# Mutations in a nanobody directed at a bacterial monooxygenase

The target is a bacterial monooxygenase, or possibly one domain of it: MRVLSVRFKSTLALKDLEAPWRDVALEIATVPGLLSKTWIHDGDHFGGIYTFRDQASLDGYAAGPIVAAIMSNPAFSDFRLEQFDVLEALSTITRGIPAATASR

The starting nanobody, numbered sequentially like the target, is: QVQLQESGGGLVQAGDSLRLSCAASGRTSSIYYMGWFRQAPGKEREFVAGISLISGITHYADFVKGRFTISRDNVKNTVYLQMNSLKPEDTAVYYCAAAKNLLFLRLAGEYDYWGQGTQVTVSS

Co-folded model of the target and the binder:
């Protein structure tokens, strides 16, 4: 189980991004091996915390067409992508493991 | 460096059906979304339907709900617009478009490549 942290800056405000991002969220929901994504923002910085089944699924997304399309948009800059292992036993105690086996 | 070629337009009567096709060629690995727009004389180009080349998820303008269906050949870089129950108000030039982007795809300005258009005329 692997986590991807994505953060970036946007020249577009949240109010102008929420509707377009609903369409991107539908695309992301189809990604093989994605267990969950929490969408995050603070001011003009945006991103997500993704939990993947395994490293291969994370690699497929990170090198895939959705990330490529987002990173090519001139409204977005200063991308920071970081990857982490999940401490599964500890995360289970604090309800930090997605309902992965109920994943669609 | 992507070329789009529409086909299937024509003159039909109200209530008839038409199927439009759009074949993409060239550097098609860089496009992620294809859509159909239409433009009646004296009006702005408006979104009709679109399909993600990544997931196959489809989108439709409110005015075509239930009458038109967009689809894609999984092996070919071709999308189709099946237009049923055509009305005189559907008379327009229909354009195929392709985008390198997944955001704001109801806006014509967000599309990178365009076909020449195919005329659809629906007589009452």
């Amino acid at each position: 189980m692997r986590v991807l942290s994505v953060r970036f800056k946007s020249t577009l405000a949240l109010k102008d991004l929420e509707a377009p991002w609903r369409d991107v969220a539908l695309e992301i929901a189809t990604v093989p091996g994605l267990l969950s994504k929490t969408w995050i923002h603070d001011g003009d910085h945006f991103g997500g915390i993704y939990t993947f089944r395994d490293q291969a699924s994370l690699d497929g997304y990170a090198a895939g067409p959705i990330v490529a399309a987002i990173m090519s948009n001139p409204a977005f800059s200063d991308f920071r992508l970081e990857q982490f292992d999940v401490l599964e036993a500890l995360s289970t105690i604090t309800r930090g493991i997605p309902a992965a086996t109920a994943s669609r | 460096q992507v070329q789009l070629q529409e086909s299937g337009g024509g003159l039909v009567q109200a209530g008839d059906s038409l199927r439009l096709s759009c074949a993409a060629s060239g550097r098609t690995s860089s496009i992620y979304y294809m859509g159909w727009f239409r433009q009646a004389p004296g009006k702005e180009r408006e979104f009709v339907a679109g399909i993600s080349l990544i997931s196959g998820i489809t989108h439709y303008a409110d005015f075509v709900k239930g009458r038109f269906t967009i689809s894609r050949d999984n092996v070919k870089n071709t999308v189709y617009l099946q237009m049923n129950s055509l009305k005189p108000e559907d008379t327009a030039v229909y354009y195929c478009a392709a985008a390198k982007n997944l955001l704001f795809l109801r806006l014509a300005g967000e599309y990178d490549y365009w076909g020449q258009g195919t005329q659809v005329t629906v007589s009452s």

All structures and outcomes described here are computed predictions, plausible but not confirmed by measurement.

## Design 1: I54L

I54L, in the nanobody's CDR2, underperforms the starting design in silico. The original isoleucine rests against P65 and I66 in a target helix, whereas the leucine variant cannot be placed on the target with confidence. The two side chains are equally large and nonpolar, so the position of the branch may matter in this setting. The starting design remains the template, the best design so far, on which the next mutation is made.

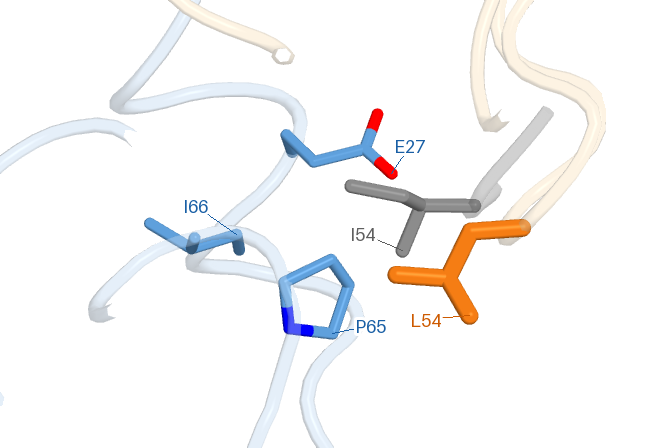
I54L near target residues E27, P65 and I66, with the old side chain in gray, the new one in orange and the target's residues in blue. Dashes in these pictures mark polar contacts in a single prediction; the description keeps to bonds found in a majority of the models.

## Design 2: L107S

With L107S in CDR3, the design performs about as well as the template in silico. Neither leucine nor the smaller, polar serine keeps a steady contact with the target. Elsewhere, binder H59 loses its hydrogen bond and packing with target D23 at no evident cost, which suggests that this pairing contributes little. The mutation is not retained.

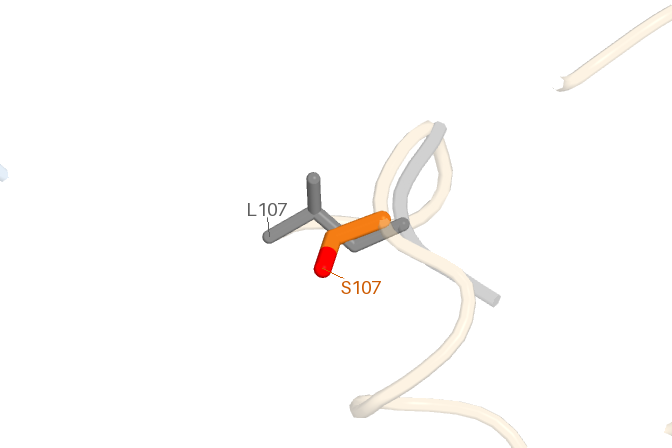
L107S, with no target residue close enough to be drawn.

## Design 3: I54L and L105I

Together, I54L in CDR2 and L105I in CDR3 outperform the template in silico by a wide margin. L54 still touches target P65 but no longer reaches I66. I105 settles against target D23, where the leucine had no steady contact.

The surrounding residues also shift. Binder I57 gains contact with target T30, N101 meets A69, and L102 moves from I66 to E27. Binder Y32 leaves target A69, and H59 gives up its hydrogen bond to D23. Since I54L underperforms alone, the gain appears to require I105, whose branch near the backbone may help to set the shape of CDR3. L105I is not tested alone, however, so its own effect cannot be separated from that of the pair. This double mutant becomes the template.

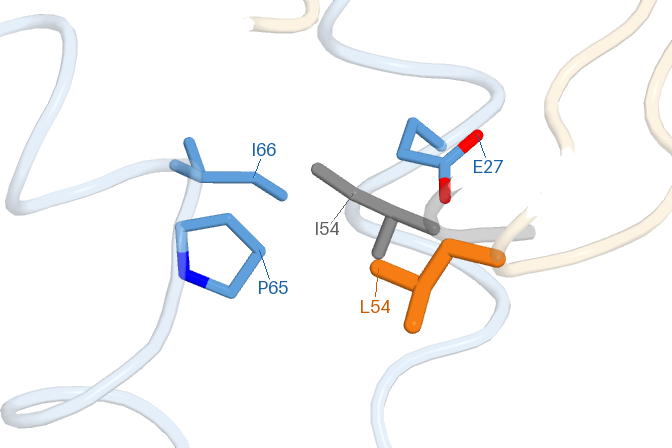
The I54L mutation of design 3, shown with target residues E27, P65 and I66.

## Design 4: S52L

S52L, in CDR2, underperforms severely in silico. The serine donates a hydrogen bond to target E27, and with leucine in its place no reliable binding arrangement emerges. A small hydroxyl suits the glutamate's carboxylate, while leucine offers no donor and probably crowds the charged group. The template keeps S52.

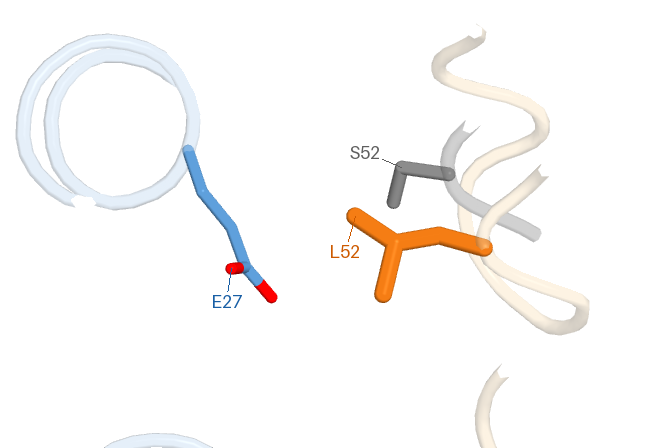
S52L beside target residue E27.

## Design 5: F104I

The CDR3 mutation F104I also underperforms the template greatly in silico. The phenylalanine lies against target L12, L17, P20 and F76, a nonpolar patch formed by helix and loop residues. The isoleucine variant has no dependable position on the target. Isoleucine is hydrophobic too, but it probably lacks the reach and broad, flat face needed to cover this patch. F104 stays.

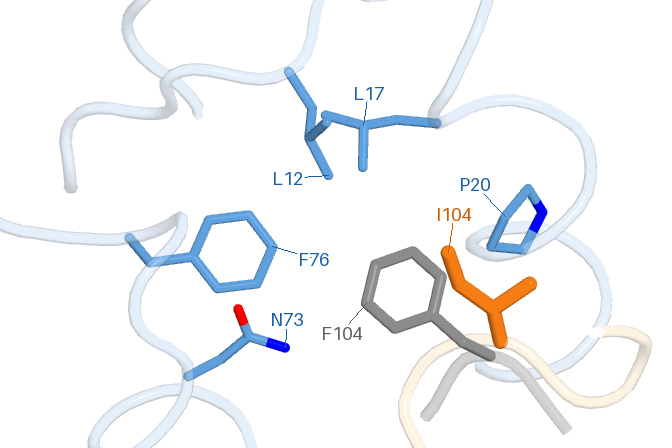
F104I, with the variant laid onto the earlier design's pose, among target residues L12, L17, P20, N73 and F76.

## Design 6: H59G

Replacing CDR2 residue H59 with glycine gives a design that outperforms the template in silico. The histidine, which no longer forms a hydrogen bond in this template, merely leans on target D23; glycine makes no steady contact. No new interaction accounts for the gain. Removing the ring may relieve crowding near D23, which binder I105 and R106 also engage, or glycine may let the backbone relax. H59G joins the template.

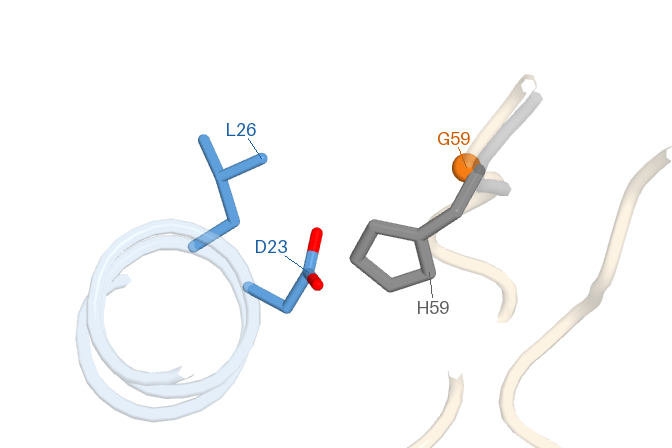
H59G with target residues D23 and L26.

## Design 7: S52I

In silico, S52I underperforms by a large margin. The serine's hydrogen bond to target E27 is again impossible, and the model finds no convincing placement for the nanobody. Leucine and isoleucine fare alike despite their different branching, which points to added bulk, the missing hydroxyl or both. The template is unchanged.

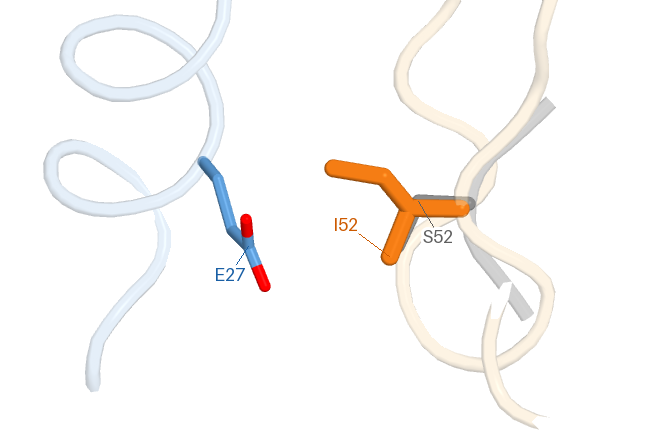
S52I beside target residue E27.

## Design 8: S55Y and L103I

Combining S55Y in CDR2 with L103I in CDR3 yields a design that underperforms heavily in silico. S55 forms a hydrogen bond to target E27 and touches T30; the much longer tyrosine loses that bond and lies along T30, V31 and P32. L103 sits among target V24, A69 and I70, and isoleucine keeps A69 and I70 while exchanging V24 for W21. Binder I57 picks up target L26 and E27, and L102 loses E27.

The lost hydrogen bond is a plausible cause, but a poorer fit at position 103 could contribute, and neither mutation is tested alone. Both are discarded.

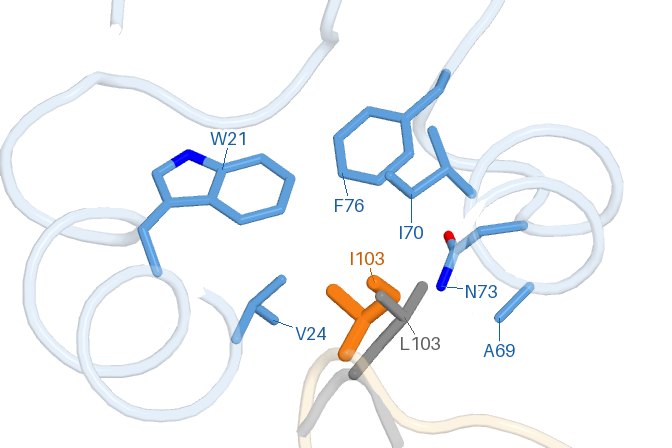
The L103I mutation of design 8, shown with target residues W21, V24, A69, I70, N73 and F76.

## Design 9: L107S

Made on the template that now carries L54, G59 and I105, L107S underperforms in silico. As before, neither side chain at position 107 holds a steady contact with the target, so the contacts do not explain the result. Because the same mutation is about neutral in the starting design, any role of the leucine, perhaps in supporting CDR3, seems to depend on its surroundings. L107 is kept.

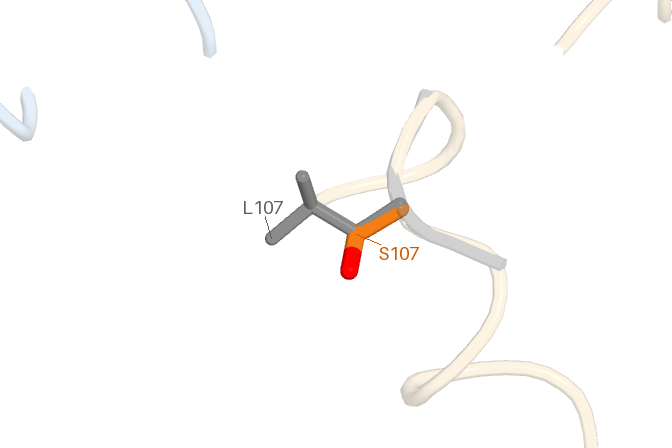
L107S, with no target residue near enough to appear.

## Design 10: L54F

L54F underperforms the template in silico. Like the leucine, the phenylalanine rests on target P65, and it finds no further partner despite its size. Binder I57 gains contact with target L26, and L102 with P65. These additions bring no benefit and do not clearly explain the decline, although the rigid ring may displace its neighbors. Leucine remains at this CDR2 position.

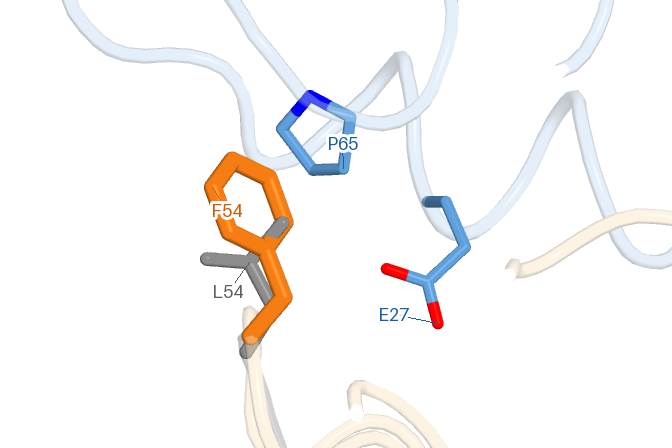
L54F with target residues E27 and P65.

## Design 11: S55T

Adding a methyl group through S55T produces a design that underperforms in silico. Threonine preserves the hydrogen bond to target E27 and also presses against that residue, but loses the serine's contact with T30. As in design 8, binder I57 gains target L26 and E27 while L102 loses E27. The shared rearrangement suggests that a larger residue at position 55 disturbs the fit around the glutamate, even when the hydrogen bond survives. S55 is retained.

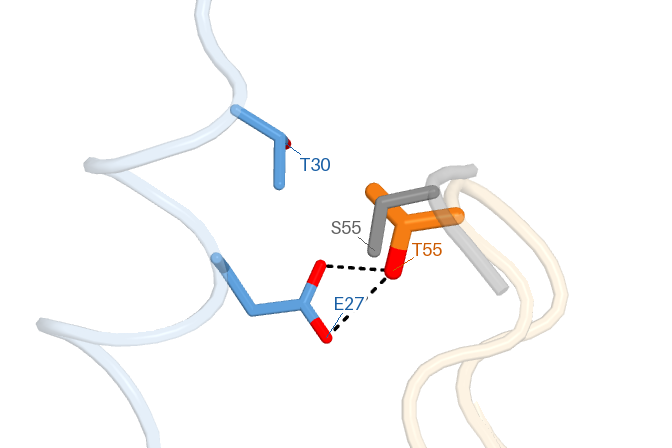
S55T with target residues E27 and T30.

## Design 12: Y32V and S52F

The pairing of Y32V in CDR1 with S52F in CDR2 underperforms drastically in silico. In the template, Y32 lies against target P65 and S52 bonds to E27; the double mutant cannot be positioned reliably. Valine is probably too short to replace a ring stacked on proline, and phenylalanine brings nonpolar bulk to the carboxylate. The earlier substitutions at position 52 suggest that S52F could be enough to cause the decline, but the share due to Y32V is unknown. Neither is carried forward.

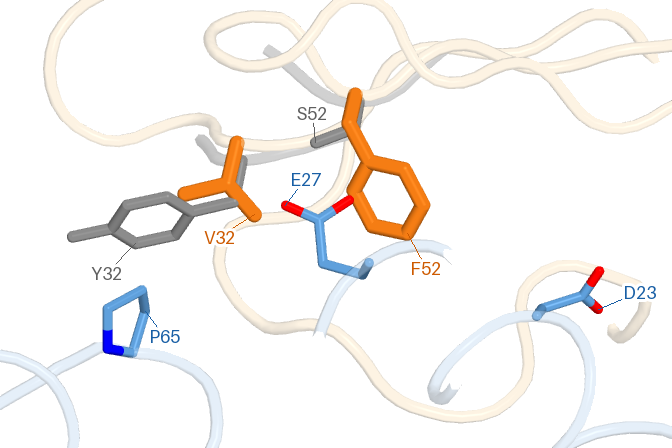
S52F and Y32V, with the variant laid onto the earlier design's pose, near target residues D23, E27 and P65.

## Design 13: A99K

A99K, near the start of CDR3, outperforms the template in silico. Neither alanine nor lysine is in steady contact with the target, so the contacts leave the gain unexplained. The longer side chain might support the loop, or its positive charge might complement the acidic target surface around D23 and E27 from a distance. Both ideas are conjecture. K99 becomes part of the template.

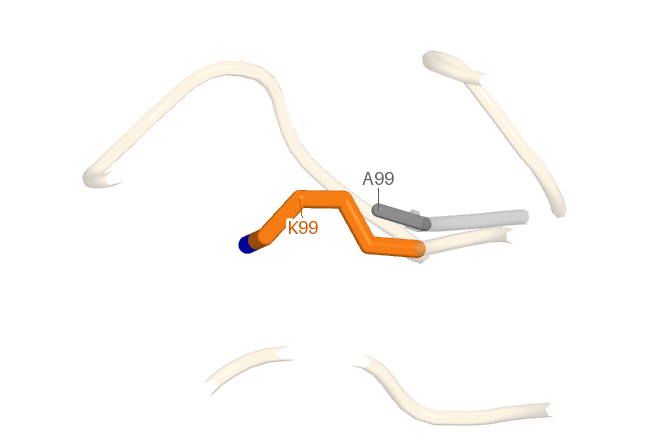
A99K, with no target residue close enough to be drawn.

## Design 14: F104I

On the template containing G59 and K99, F104I again underperforms by far in silico. Phenylalanine here covers target L12, L17 and P20, and exchanging it for isoleucine once more leaves the complex without a trustworthy arrangement. The same result on two templates supports the inference that the aromatic ring is an anchor whose loss the gains elsewhere cannot offset. F104 is preserved.

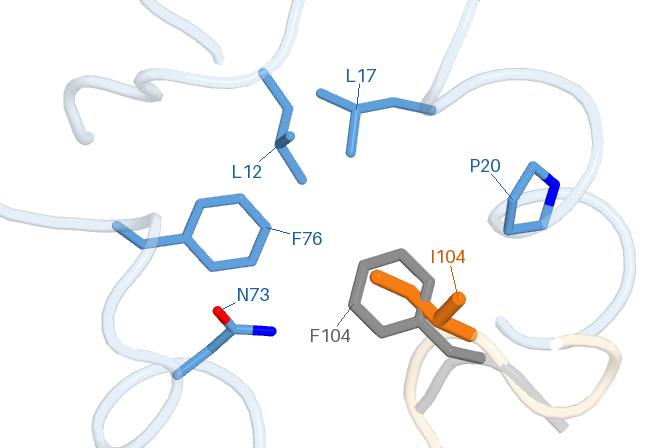
F104I among target residues L12, L17, P20, N73 and F76.

## Design 15: L102Y

L102Y, in CDR3, strongly underperforms the template in silico. The leucine lies against target E27. Tyrosine keeps this contact and extends to P65 and I66, while binder L54 loses its hold on P65. The ring appears to intrude on space used by CDR2, so a broader footprint for one residue may come at the expense of the overall fit. The mutation is dropped.

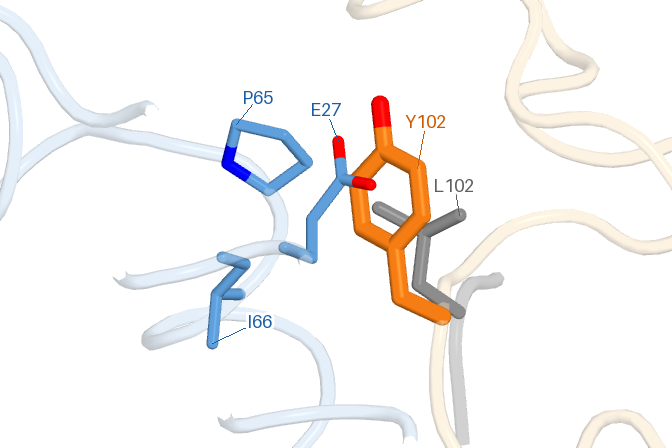
L102Y with target residues E27, P65 and I66.

## Design 16: L102P

Proline at the same position, L102P, underperforms in silico, though the drop is less severe. It touches target P65 and gives up the leucine's contact with E27. Proline is shorter, constrains the backbone and lacks an amide hydrogen, any of which could alter CDR3. Taken with the tyrosine result, this suggests that the site suits a flexible side chain of intermediate size. The template keeps L102.

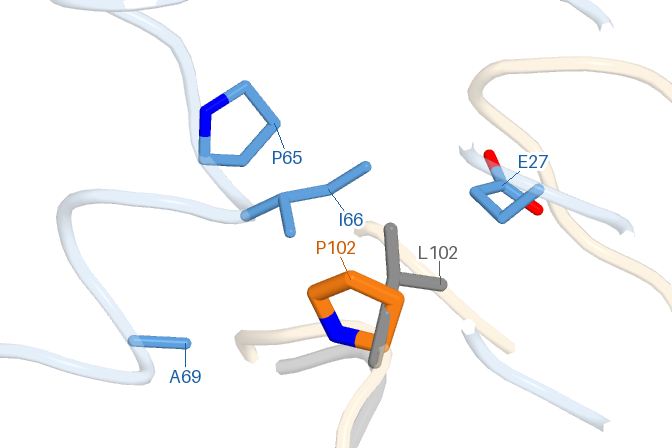
L102P with target residues E27, P65, I66 and A69.

## Design 17: R106K

The conservative CDR3 mutation R106K underperforms the template in silico. Both arginine and lysine lie against target D23 and form a salt bridge with it, so the contacts alone do not distinguish them. Arginine's planar guanidinium group can engage both carboxylate oxygens and may offer better geometry than the single amino group of lysine. R106 is retained.

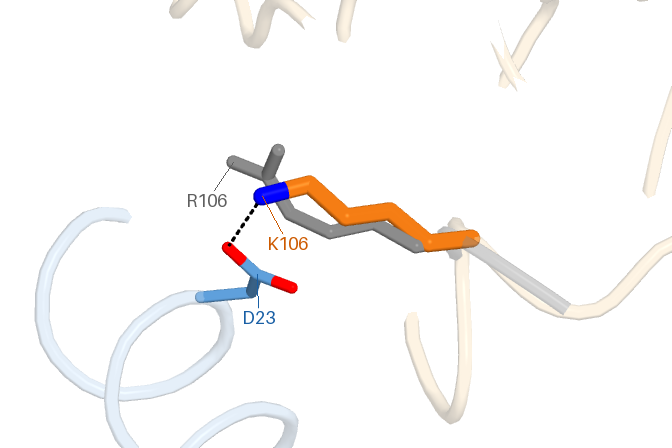
R106K beside target residue D23.

## The final design

The best design overall is design 13, which carries I54L, H59G, A99K and L105I. It far outperforms the starting nanobody in silico, and its interface is predicted with confidence.

Its sequence is: QVQLQESGGGLVQAGDSLRLSCAASGRTSSIYYMGWFRQAPGKEREFVAGISLLSGITGYADFVKGRFTISRDNVKNTVYLQMNSLKPEDTAVYYCAAKKNLLFIRLAGEYDYWGQGTQVTVSS

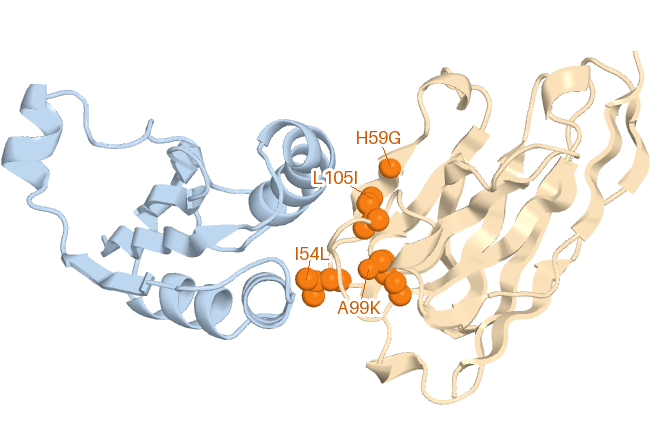
The whole final complex, with the target in pale blue, the binder in pale orange and the side chains that differ from the start as orange spheres.

## What the predictions favor for this target

The predictions favor a binder that combines nonpolar anchors with closely fitted partners for two acidic residues. Binder F104 covers target L12, L17 and P20, where an aromatic ring is much preferred to isoleucine. Target E27 takes hydrogen bonds from S52 and S55, both best left as small serines among the residues tried. Target D23 favors arginine over lysine at position 106, with I105 alongside.

Around these sites, binder Y32 and L54 rest on target P65, I57 on T30, N101 on A69, L102 on E27, and L103 on A69 and I70. Medium-sized aliphatic side chains are preferred at positions 54 and 102, although leucine at 54 is supported only in combination with I105. The individual requirements at 32, 57, 101 and 103 remain unresolved. Without contacting the target steadily, G59 and K99 each improve the prediction, and L107 is better kept.

The changes to avoid are nonpolar bulk at position 52, enlargement at 55, aromatic rings at 54 or 102, proline at 102, and loss of the ring at 104. Additional contacts are no assurance of stronger predicted binding, since several designs gain them and still underperform.